Scientist: The target is an acetyltransferase (GNAT) family protein: MQGTVRLRKSAGPPGTGSARVTSVQTIRTARADELTEVQRIEVASGAPFREIGMTWVADMPPLPLDVLAAARRAGRVLVTVDPDDRPIAFVVVDLVDGCAHVQQLSVDPAYARQGIGRRLLDAVAERAAGEGLPALTLTTFRSVPWNGPYYARCGFRELVGAEVTPGLVELLAAEAALGLDPADRVAMRRAVG

The starting minibinder is: MEKIKKQIEELEKMIALFKEFAERVEKSPSISPSSALRQAYLFAHRILQMAKDLLEEIEKEAK

Structure prediction before any mutation:
């Protein structure tokens, strides 16, 4: 399911978010032996959907290991790690319509609301700029608090009508075929540079 | 048997949607192999679950 970009809603940055600089949380590419942990984080990040009655979203399978392995070999899986070098969040990036498409973004619920997802998105944006790509894109639930509203606070805007580029149209259509109500889904874009 | 026939029709529709997706992906330069594989996996997973539901319905009718 493409609309499985799952992030905790940020209530706003902690007033001393920079105070957590002393508990270093590094962003790097994932190692081959970390992909099952990436799957665990994805599954864990789905739990809030169950609490709001979206059980089938919560029950979606994680990205398969073969898909993650291919993305990793392409340098398209980034992780945030704790001071012990253990993954606590990840992002999988794809190329869609010439933009860096956020295929999945998940933060371990134990580390929620610490700005981790925003920092991963900023890292993706920096890499996209270095590659000459004009924007980040994603598809998500328009009104789920840790989805559309969260991404809006991270600098994404909703795309409407003709603004939805052909690859995003195709991804939204696949979501609809799988049973996600298109009225609840939205494509969003964040300009790079 | 009516439930079984209905479930078979729903499964056929999902397979047709997957086939249509696969055909568009072959033609579409806007979708990466990674995105295509993820979507294919989701379609296949959905079809597998629907087949399992069908088997359960058959078993219920057999008592």
């Amino acid at each position: 399911m493409q609309g499985t970009v799952r992030l905790r809603k940020s209530a706003g940055p902690p007033g001393t978010g920079s105070a957590r600089v002393t508990s270093v949380q590094t962003i790097r590419t994932a190692r081959a032996d970390e992909l099952t942990e990436v799957q665990r984080i994805e599954v864990a990040s789905g739990a809030p959907f169950r609490e709001i009655g979206m059980t089938w979203v919560a029950d979606m399978p994680p990205l398969p290991l073969d898909v993650l392995a291919a993305a990793r070999r392409a340098g398209r899986v980034l992780v945030t790690v704790d001071p012990d070098d253990r993954p606590i969040a990840f992002v999988v990036v794809d190329l869609v319509d010439g933009c860096a498409h956020v295929q999945q973004l998940s933060v371990d619920p134990a580390y929620a609301r610490q700005g981790i997802g925003r920092r991963l998105l900023d890292a993706v944006a920096e890499r996209a700029a270095g590659e000459g790509l004009p924007a980040l894109t994603l598809t998500t639930f328009r009104s789920v608090p840790w989805n559309g509203p969260y991404y809006a606070r991270c600098g994404f805007r909703e795309l409407v009508g003709a603004e939805v580029t052909p690859g995003l149209v195709e991804l939204l259509a696949a979501e609809a075929a799988l049973g996600l109500d298109p009225a609840d889904r939205v494509a969003m874009r964040r300009a790079v540079g | 048997m009516e439930k079984i026939k209905k479930q078979i029709e729903e499964l056929e529709k999902m397979i047709a949607l997957f086939k249509e997706f696969a055909e568009r992906v072959e033609k579409s330069p806007s979708i990466s192999p990674s995105s295509a594989l993820r979507q294919a996996y989701l379609f296949a997973h959905r079809i597998l679950q629907m087949a399992k539901d069908l088997l359960e319905e058959i078993e219920k009718e057999a008592k």

Colleague: All structures and binding outcomes here are computed, and none is measured.

Scientist: The first step edits the binder with M to F at position 14 and Y to F at 41. M14, in the first helix, grazes target A177; Y41, in the second, rests on target P61 and P64. Is that enhancing, neutral or detrimental?

Colleague: Detrimental, by prediction. No reliable pose emerges, so contacts cannot tell us whether the added bulk or the missing hydroxyl is responsible.

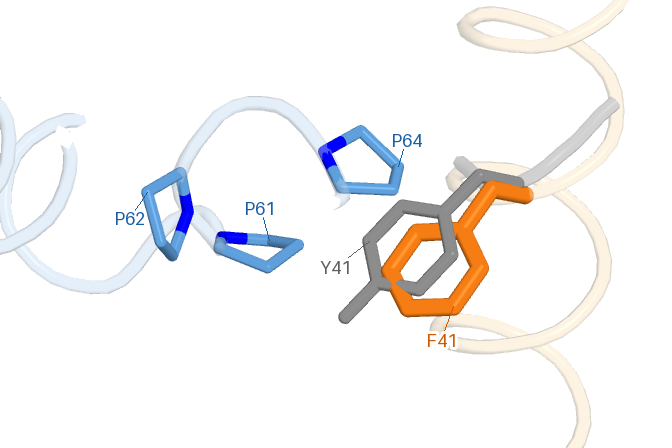
Y to F at 41 beside target P61, P62 and P64, with the old side chain gray, the new orange and the target blue. Each close-up shows one of several predicted models, with close polar atoms joined by dashes; only those that persist from model to model count as bonds in the text.

Scientist: Next come R to I at 38 and Q to M at 39, in the second helix. R38 touches target L63 and hydrogen-bonds to Q103 and Q104; Q39 meets target L171 and A174. Should I prioritize this?

Colleague: Yes, predicted binding rises, making this the running best. I38 contacts target L63, V67 and Q103, M39 adds target Q2, and binder S34 hydrogen-bonds to target D94. Nonpolar side chains probably suit these largely greasy patches.

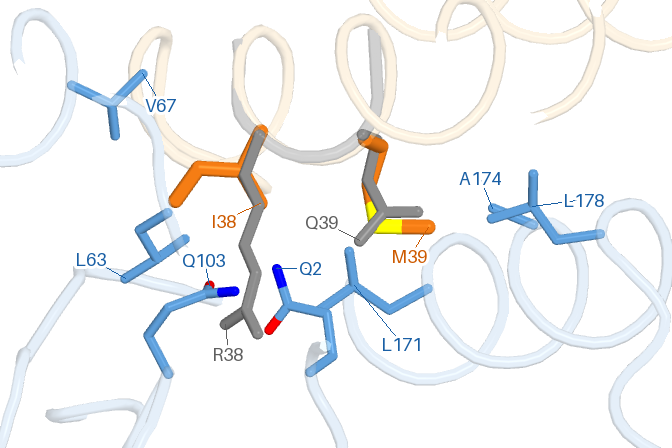
R to I at 38 and Q to M at 39, with target L63, V67, L171 and A174.

Scientist: Take M to F at 14, S to Q at 34 and I to Y at 38. M14 brushes target A177 and L178, while S34 and I38 have those new contacts. Does recognition improve?

Colleague: No, predicted recognition is about the same, so the running best stays. F14 meets target L178 and Q34 hydrogen-bonds to target Q103 and the V93 backbone, but Y38 loses target V67. These may cancel out.

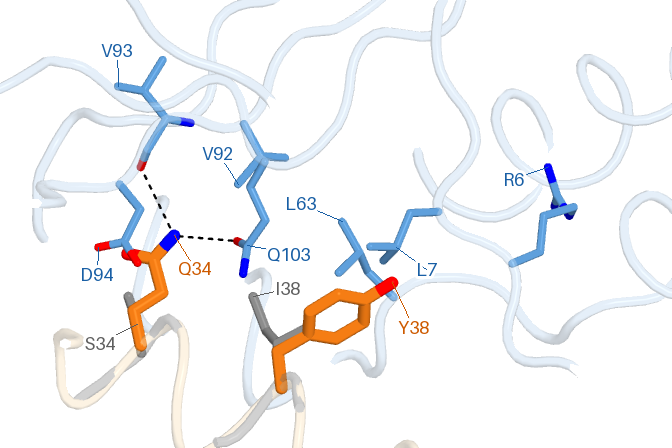
I to Y at 38 and S to Q at 34, with target L63, V93, D94 and Q103.

Scientist: Consider S to E at 35, L to V at 42 and F to Y at 43, all in the second helix. S35 hydrogen-bonds to target D94, L42 touches target M1, M60, P61 and L178, and F43 covers target A174, A177 and L178. Is affinity intact?

Colleague: No, predicted affinity drops sharply, with no dependable pose. Glutamate could repel target D94, valine shortens the reach, and tyrosine brings a hydroxyl to a nonpolar patch. Any could contribute.

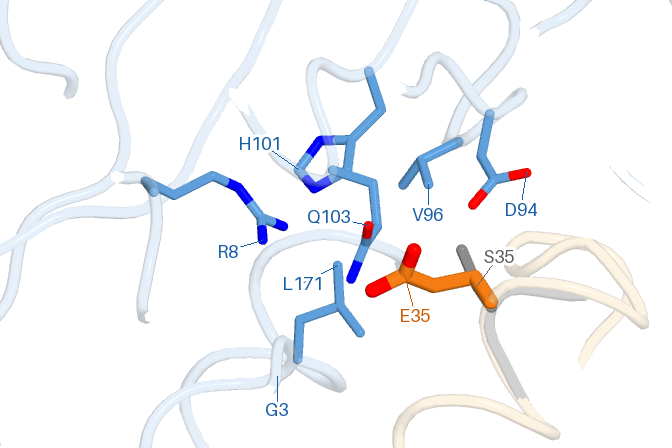
S to E at 35, with target D94, H101 and Q103.

Scientist: Would I to Y at 31 and L to F at 42 disrupt binding? I31, in the loop, contacts target V96, G167 and L171; L42 sits as before.

Colleague: Yes, modelled binding weakens. F42 keeps leucine's partners and adds target Q2, but Y31 trades its partners for target E170, and binder M39 leaves target L171. Lost nonpolar packing may be the cost.

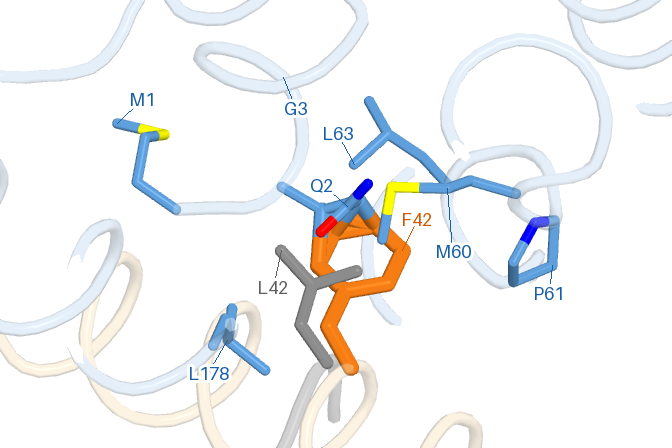
L to F at 42, with target M1, Q2, M60, P61 and L178.

Scientist: How would you classify I to V at 38 with Y to I at 41? I38 touches target L63, V67 and Q103, and Y41 target P61 and P64.

Colleague: Neutral in the prediction, so neither is kept. V38 exchanges target Q103 for T4, and I41 retains only target P64. Smaller side chains seem tolerable here.

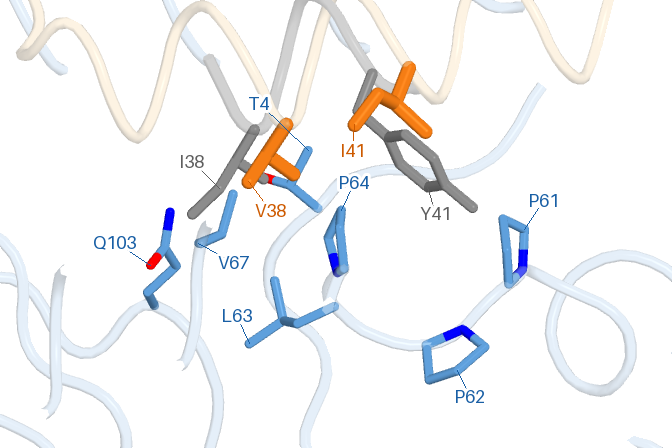
I to V at 38 and Y to I at 41, with target T4, L63, P64 and V67.

Scientist: Is L to N at 17 with I to Y at 38 worth prioritizing? L17, in the first helix, leans on target A177, and I38 on target L63, V67 and Q103.

Colleague: Yes, computed binding rises, and both enter the running best. N17 and binder R46 hydrogen-bond to the backbones of target A177 and L178, respectively, while Y38 meets target Q2, L63 and P64. The new bonds may anchor the end of that target helix, though neither edit is isolated.

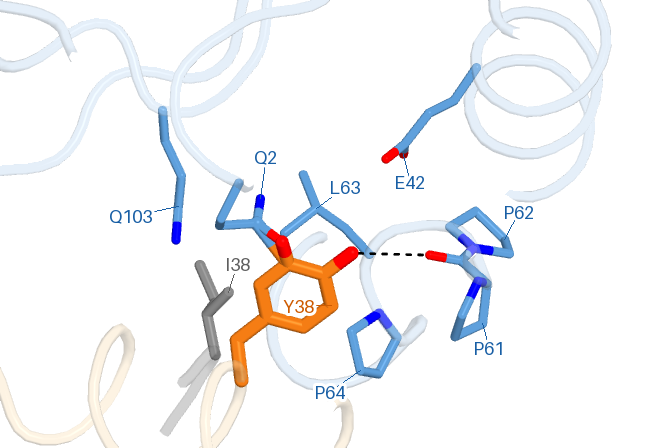
I to Y at 38, with target Q2, L63 and P64.

Scientist: Now V to S at 25 and H to F at 45. V25, in the first helix, skims target E170; H45, in the second, touches target P61. Is recognition better?

Colleague: No, it is predicted to worsen. F45 spreads over target D59, M60 and P61, but S25 has no stable partner. Binder R24 loses its salt bridge to target E170, and binder R46 its backbone bond, perhaps outweighing the added packing.

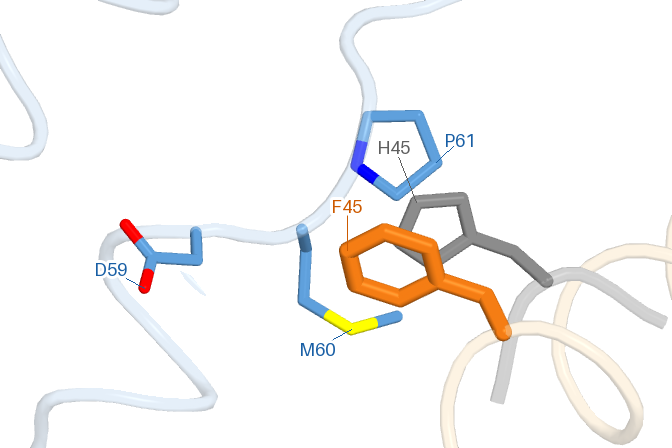
H to F at 45, with target D59, M60 and P61.

Scientist: Does affinity survive S to V at 35 and L to V at 42? S35 hydrogen-bonds to target D94, and L42 contacts target M1, P61 and L178.

Colleague: No, predicted affinity falls steeply and the binder shifts. V35, lacking a hydroxyl, merely touches target G3, while V42 meets target M60 and L178. Losing both a polar anchor and reach could explain it.

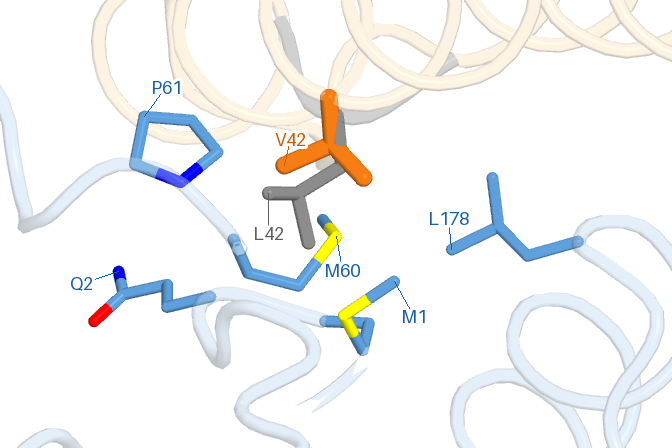
L to V at 42, with target M1, M60, P61 and L178.

Scientist: Is A to G at 22 with L to V at 42 disruptive? A22, in the first helix, has no lasting target contact; L42 sits as before.

Colleague: Yes, severely so in the model. G22 stays out of contact, V42 again loses target M1 and P61, and the pose moves. Valine is the recurring suspect, although glycine can also destabilize a helix.

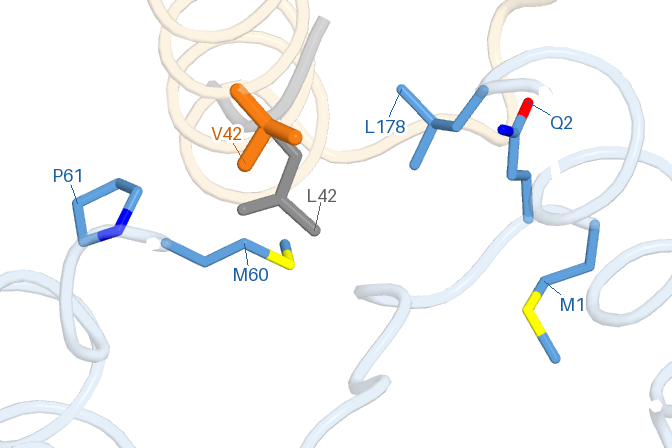
L to V at 42, with target Q2, M60, P61 and L178.

Scientist: What is the effect of L to V at 42 with H to F at 45, both of which originally touch target P61?

Colleague: Strongly detrimental, as computed. V42 keeps target P61 this time, F45 touches only target D59, and the shifted binder loses contacts with target E170 and A174. Short, branched valine may seat this helix poorly.

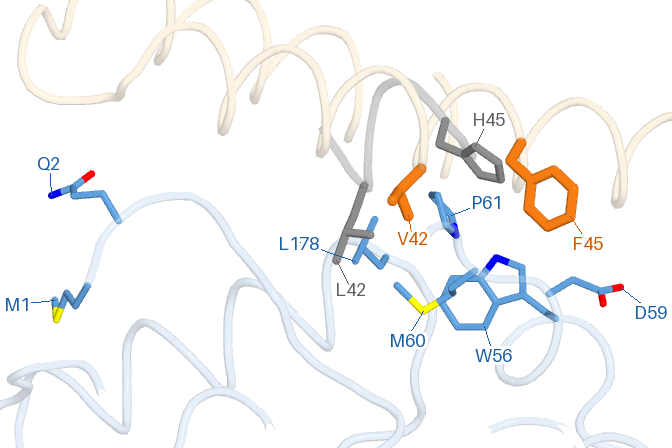
L to V at 42 and H to F at 45, with target D59, M60, P61 and L178.

Scientist: Should I favor S to K at 32, Y to T at 38 and Y to L at 41? Loop residue S32 hydrogen-bonds to target D94, Y38 touches target Q2, L63 and P64, and Y41 target P61 and P64.

Colleague: Yes, predicted binding rises, and all three join the running best in a shifted pose. K32 forms a salt bridge with target D94 and bonds to the Q2 backbone. T38 meets target T4, L41 keeps target P64, and binder S35 hydrogen-bonds to target G3 and T4. Charge pairing and reduced bulk may together settle the binder against the target's N-terminal segment.

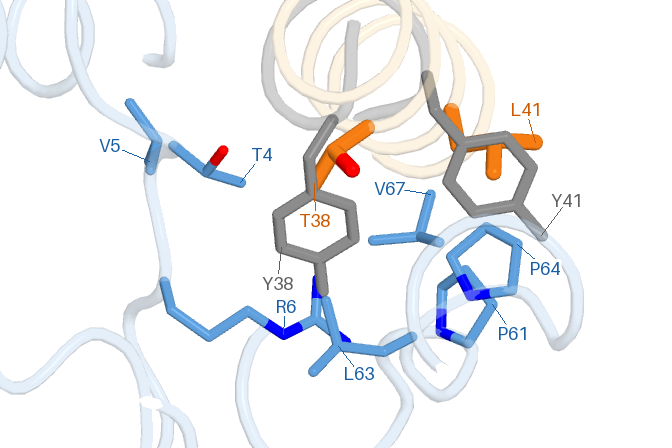
Y to T at 38 and Y to L at 41, with target T4, P61 and P64.

Scientist: Do S to I at 30, I to L at 31 and T to Y at 38 improve recognition? In the loop, S30 has no steady partner and I31 grazes target M1; T38 rests on target T4.

Colleague: No, modelled recognition is far worse. I30 and L31 reach target M1, and Y38 hydrogen-bonds to target R6 and the P61 backbone, but binder K32 loses both its interactions. Tyrosine was acceptable earlier, so the new pose or the loop edits may be responsible.

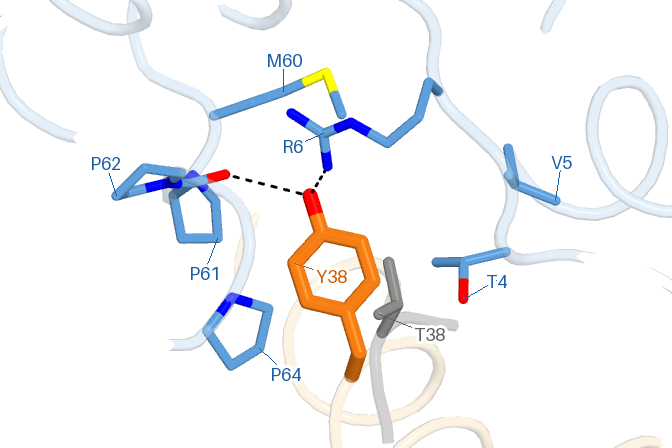
T to Y at 38, with target T4, R6, P61 and P64.

Scientist: Do M to I at 39 and H to F at 45 preserve affinity? M39 contacts target V5, A174 and L178; H45 lies along target D59 to P61 and hydrogen-bonds to the W56 backbone.

Colleague: No, predicted affinity drops. I39 touches only target M1 and V5, and F45 packs but cannot make that bond. Methionine's reach and histidine's polarity may both matter.

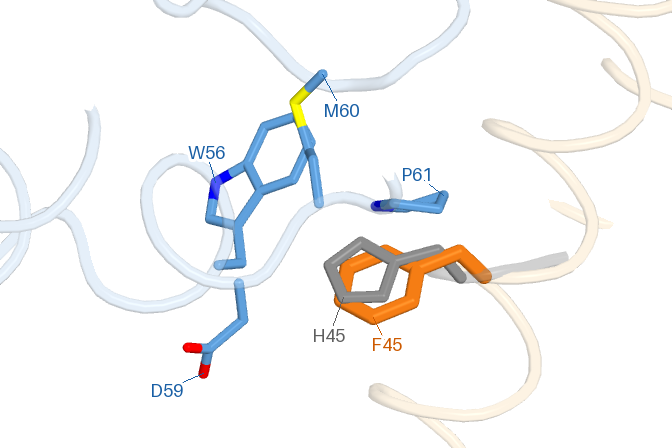
H to F at 45, with target W56, D59, M60 and P61.

Scientist: Would I to R at 31 and S to N at 34 disturb binding? I31 brushes target M1, and S34 touches target V67.

Colleague: Yes, computed binding declines. R31 finds no stable partner, and N34 keeps target V67. Binder L37 and L41 both leave target P64, which may explain the decline.

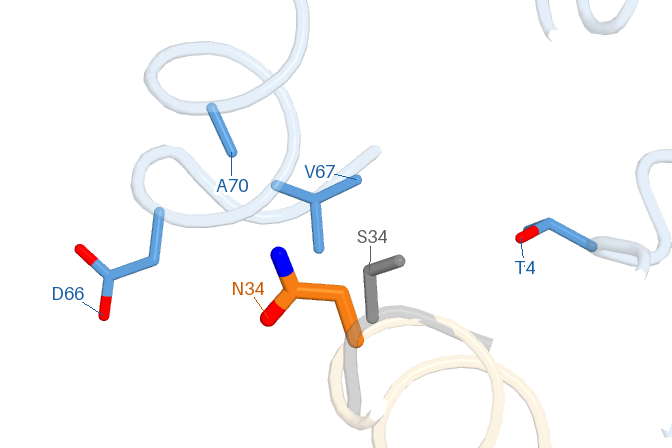
S to N at 34, with target T4, D66, V67 and A70.

Scientist: How do you classify N to L at 17 with R to N at 24? N17 bonds to the target A177 backbone; R24 now lacks a steady partner.

Colleague: Predicted to be very detrimental, with no trustworthy pose. Leucine's side chain cannot make that bond, but earlier designs docked with it, so the explanation is incomplete.

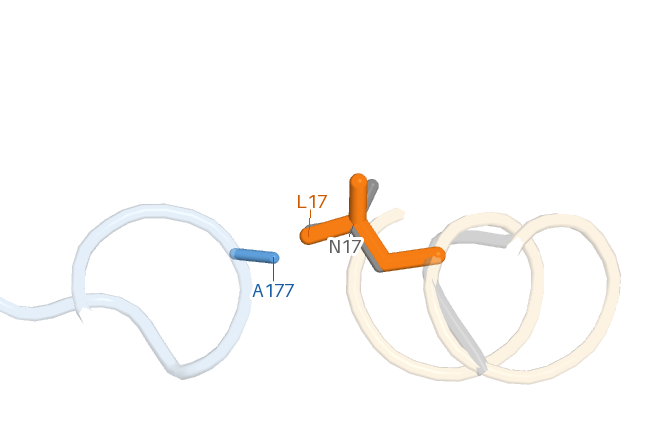
N to L at 17 near target A177, with the variant laid onto the earlier design's pose.

Scientist: Should I prioritize I to L at 31, L to F at 37 and R to I at 46? I31 grazes target M1, L37 touches target P64, and R46 lies on target W56 and bonds to the L178 backbone.

Colleague: No, predicted binding falls greatly and the pose shifts. L31 moves to target G167, E170 and L171, F37 loses steady contact, and I46 meets target V5 and L178 without the bond. Binder K32 and S35 also lose backbone bonds, so several anchors seem to go together.

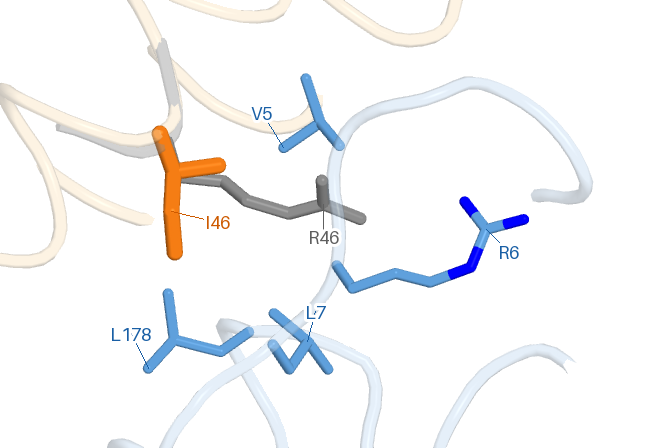
R to I at 46, with target V5 and L178 and the old binder laid onto the new pose.

Scientist: Which design is best overall?

Colleague: The one carrying N17, K32, T38, M39 and L41, predicted to bind far better than the start, with a confident interface: MEKIKKQIEELEKMIANFKEFAERVEKSPSIKPSSALTMALLFAHRILQMAKDLLEEIEKEAK

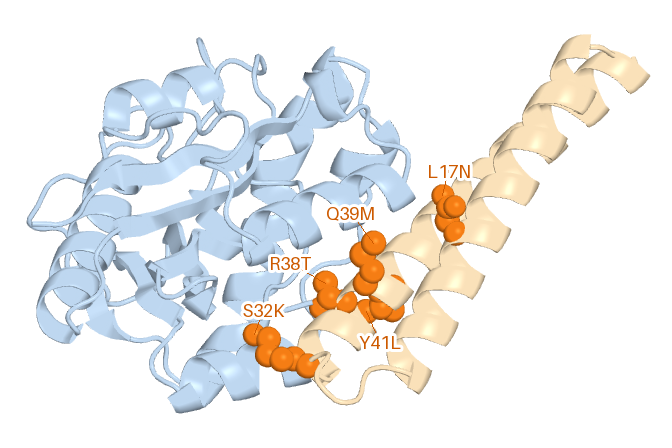
The final complex, with the target pale blue, the binder pale orange and side chains that differ from the start as orange spheres.

Scientist: What does this target want from a binder?

Colleague: The predictions favor a nonpolar face on the second helix: M39, L42 and F43 around target L178, with L37 and L41 on target P64. Small polar S35 and T38 suit target T4 in this pose. Around them, they favor K32 opposite target D94, and side chains at 17, 45 and 46 that hydrogen-bond to the backbone at target A177, W56 and L178.

They disfavor valine at 42 and phenylalanine at 45, found only in poorer designs, and caution against replacing S35, I31 or R46. Since edits always come in groups, each preference is an inference, and extra contacts often fail to compensate when existing anchors are lost.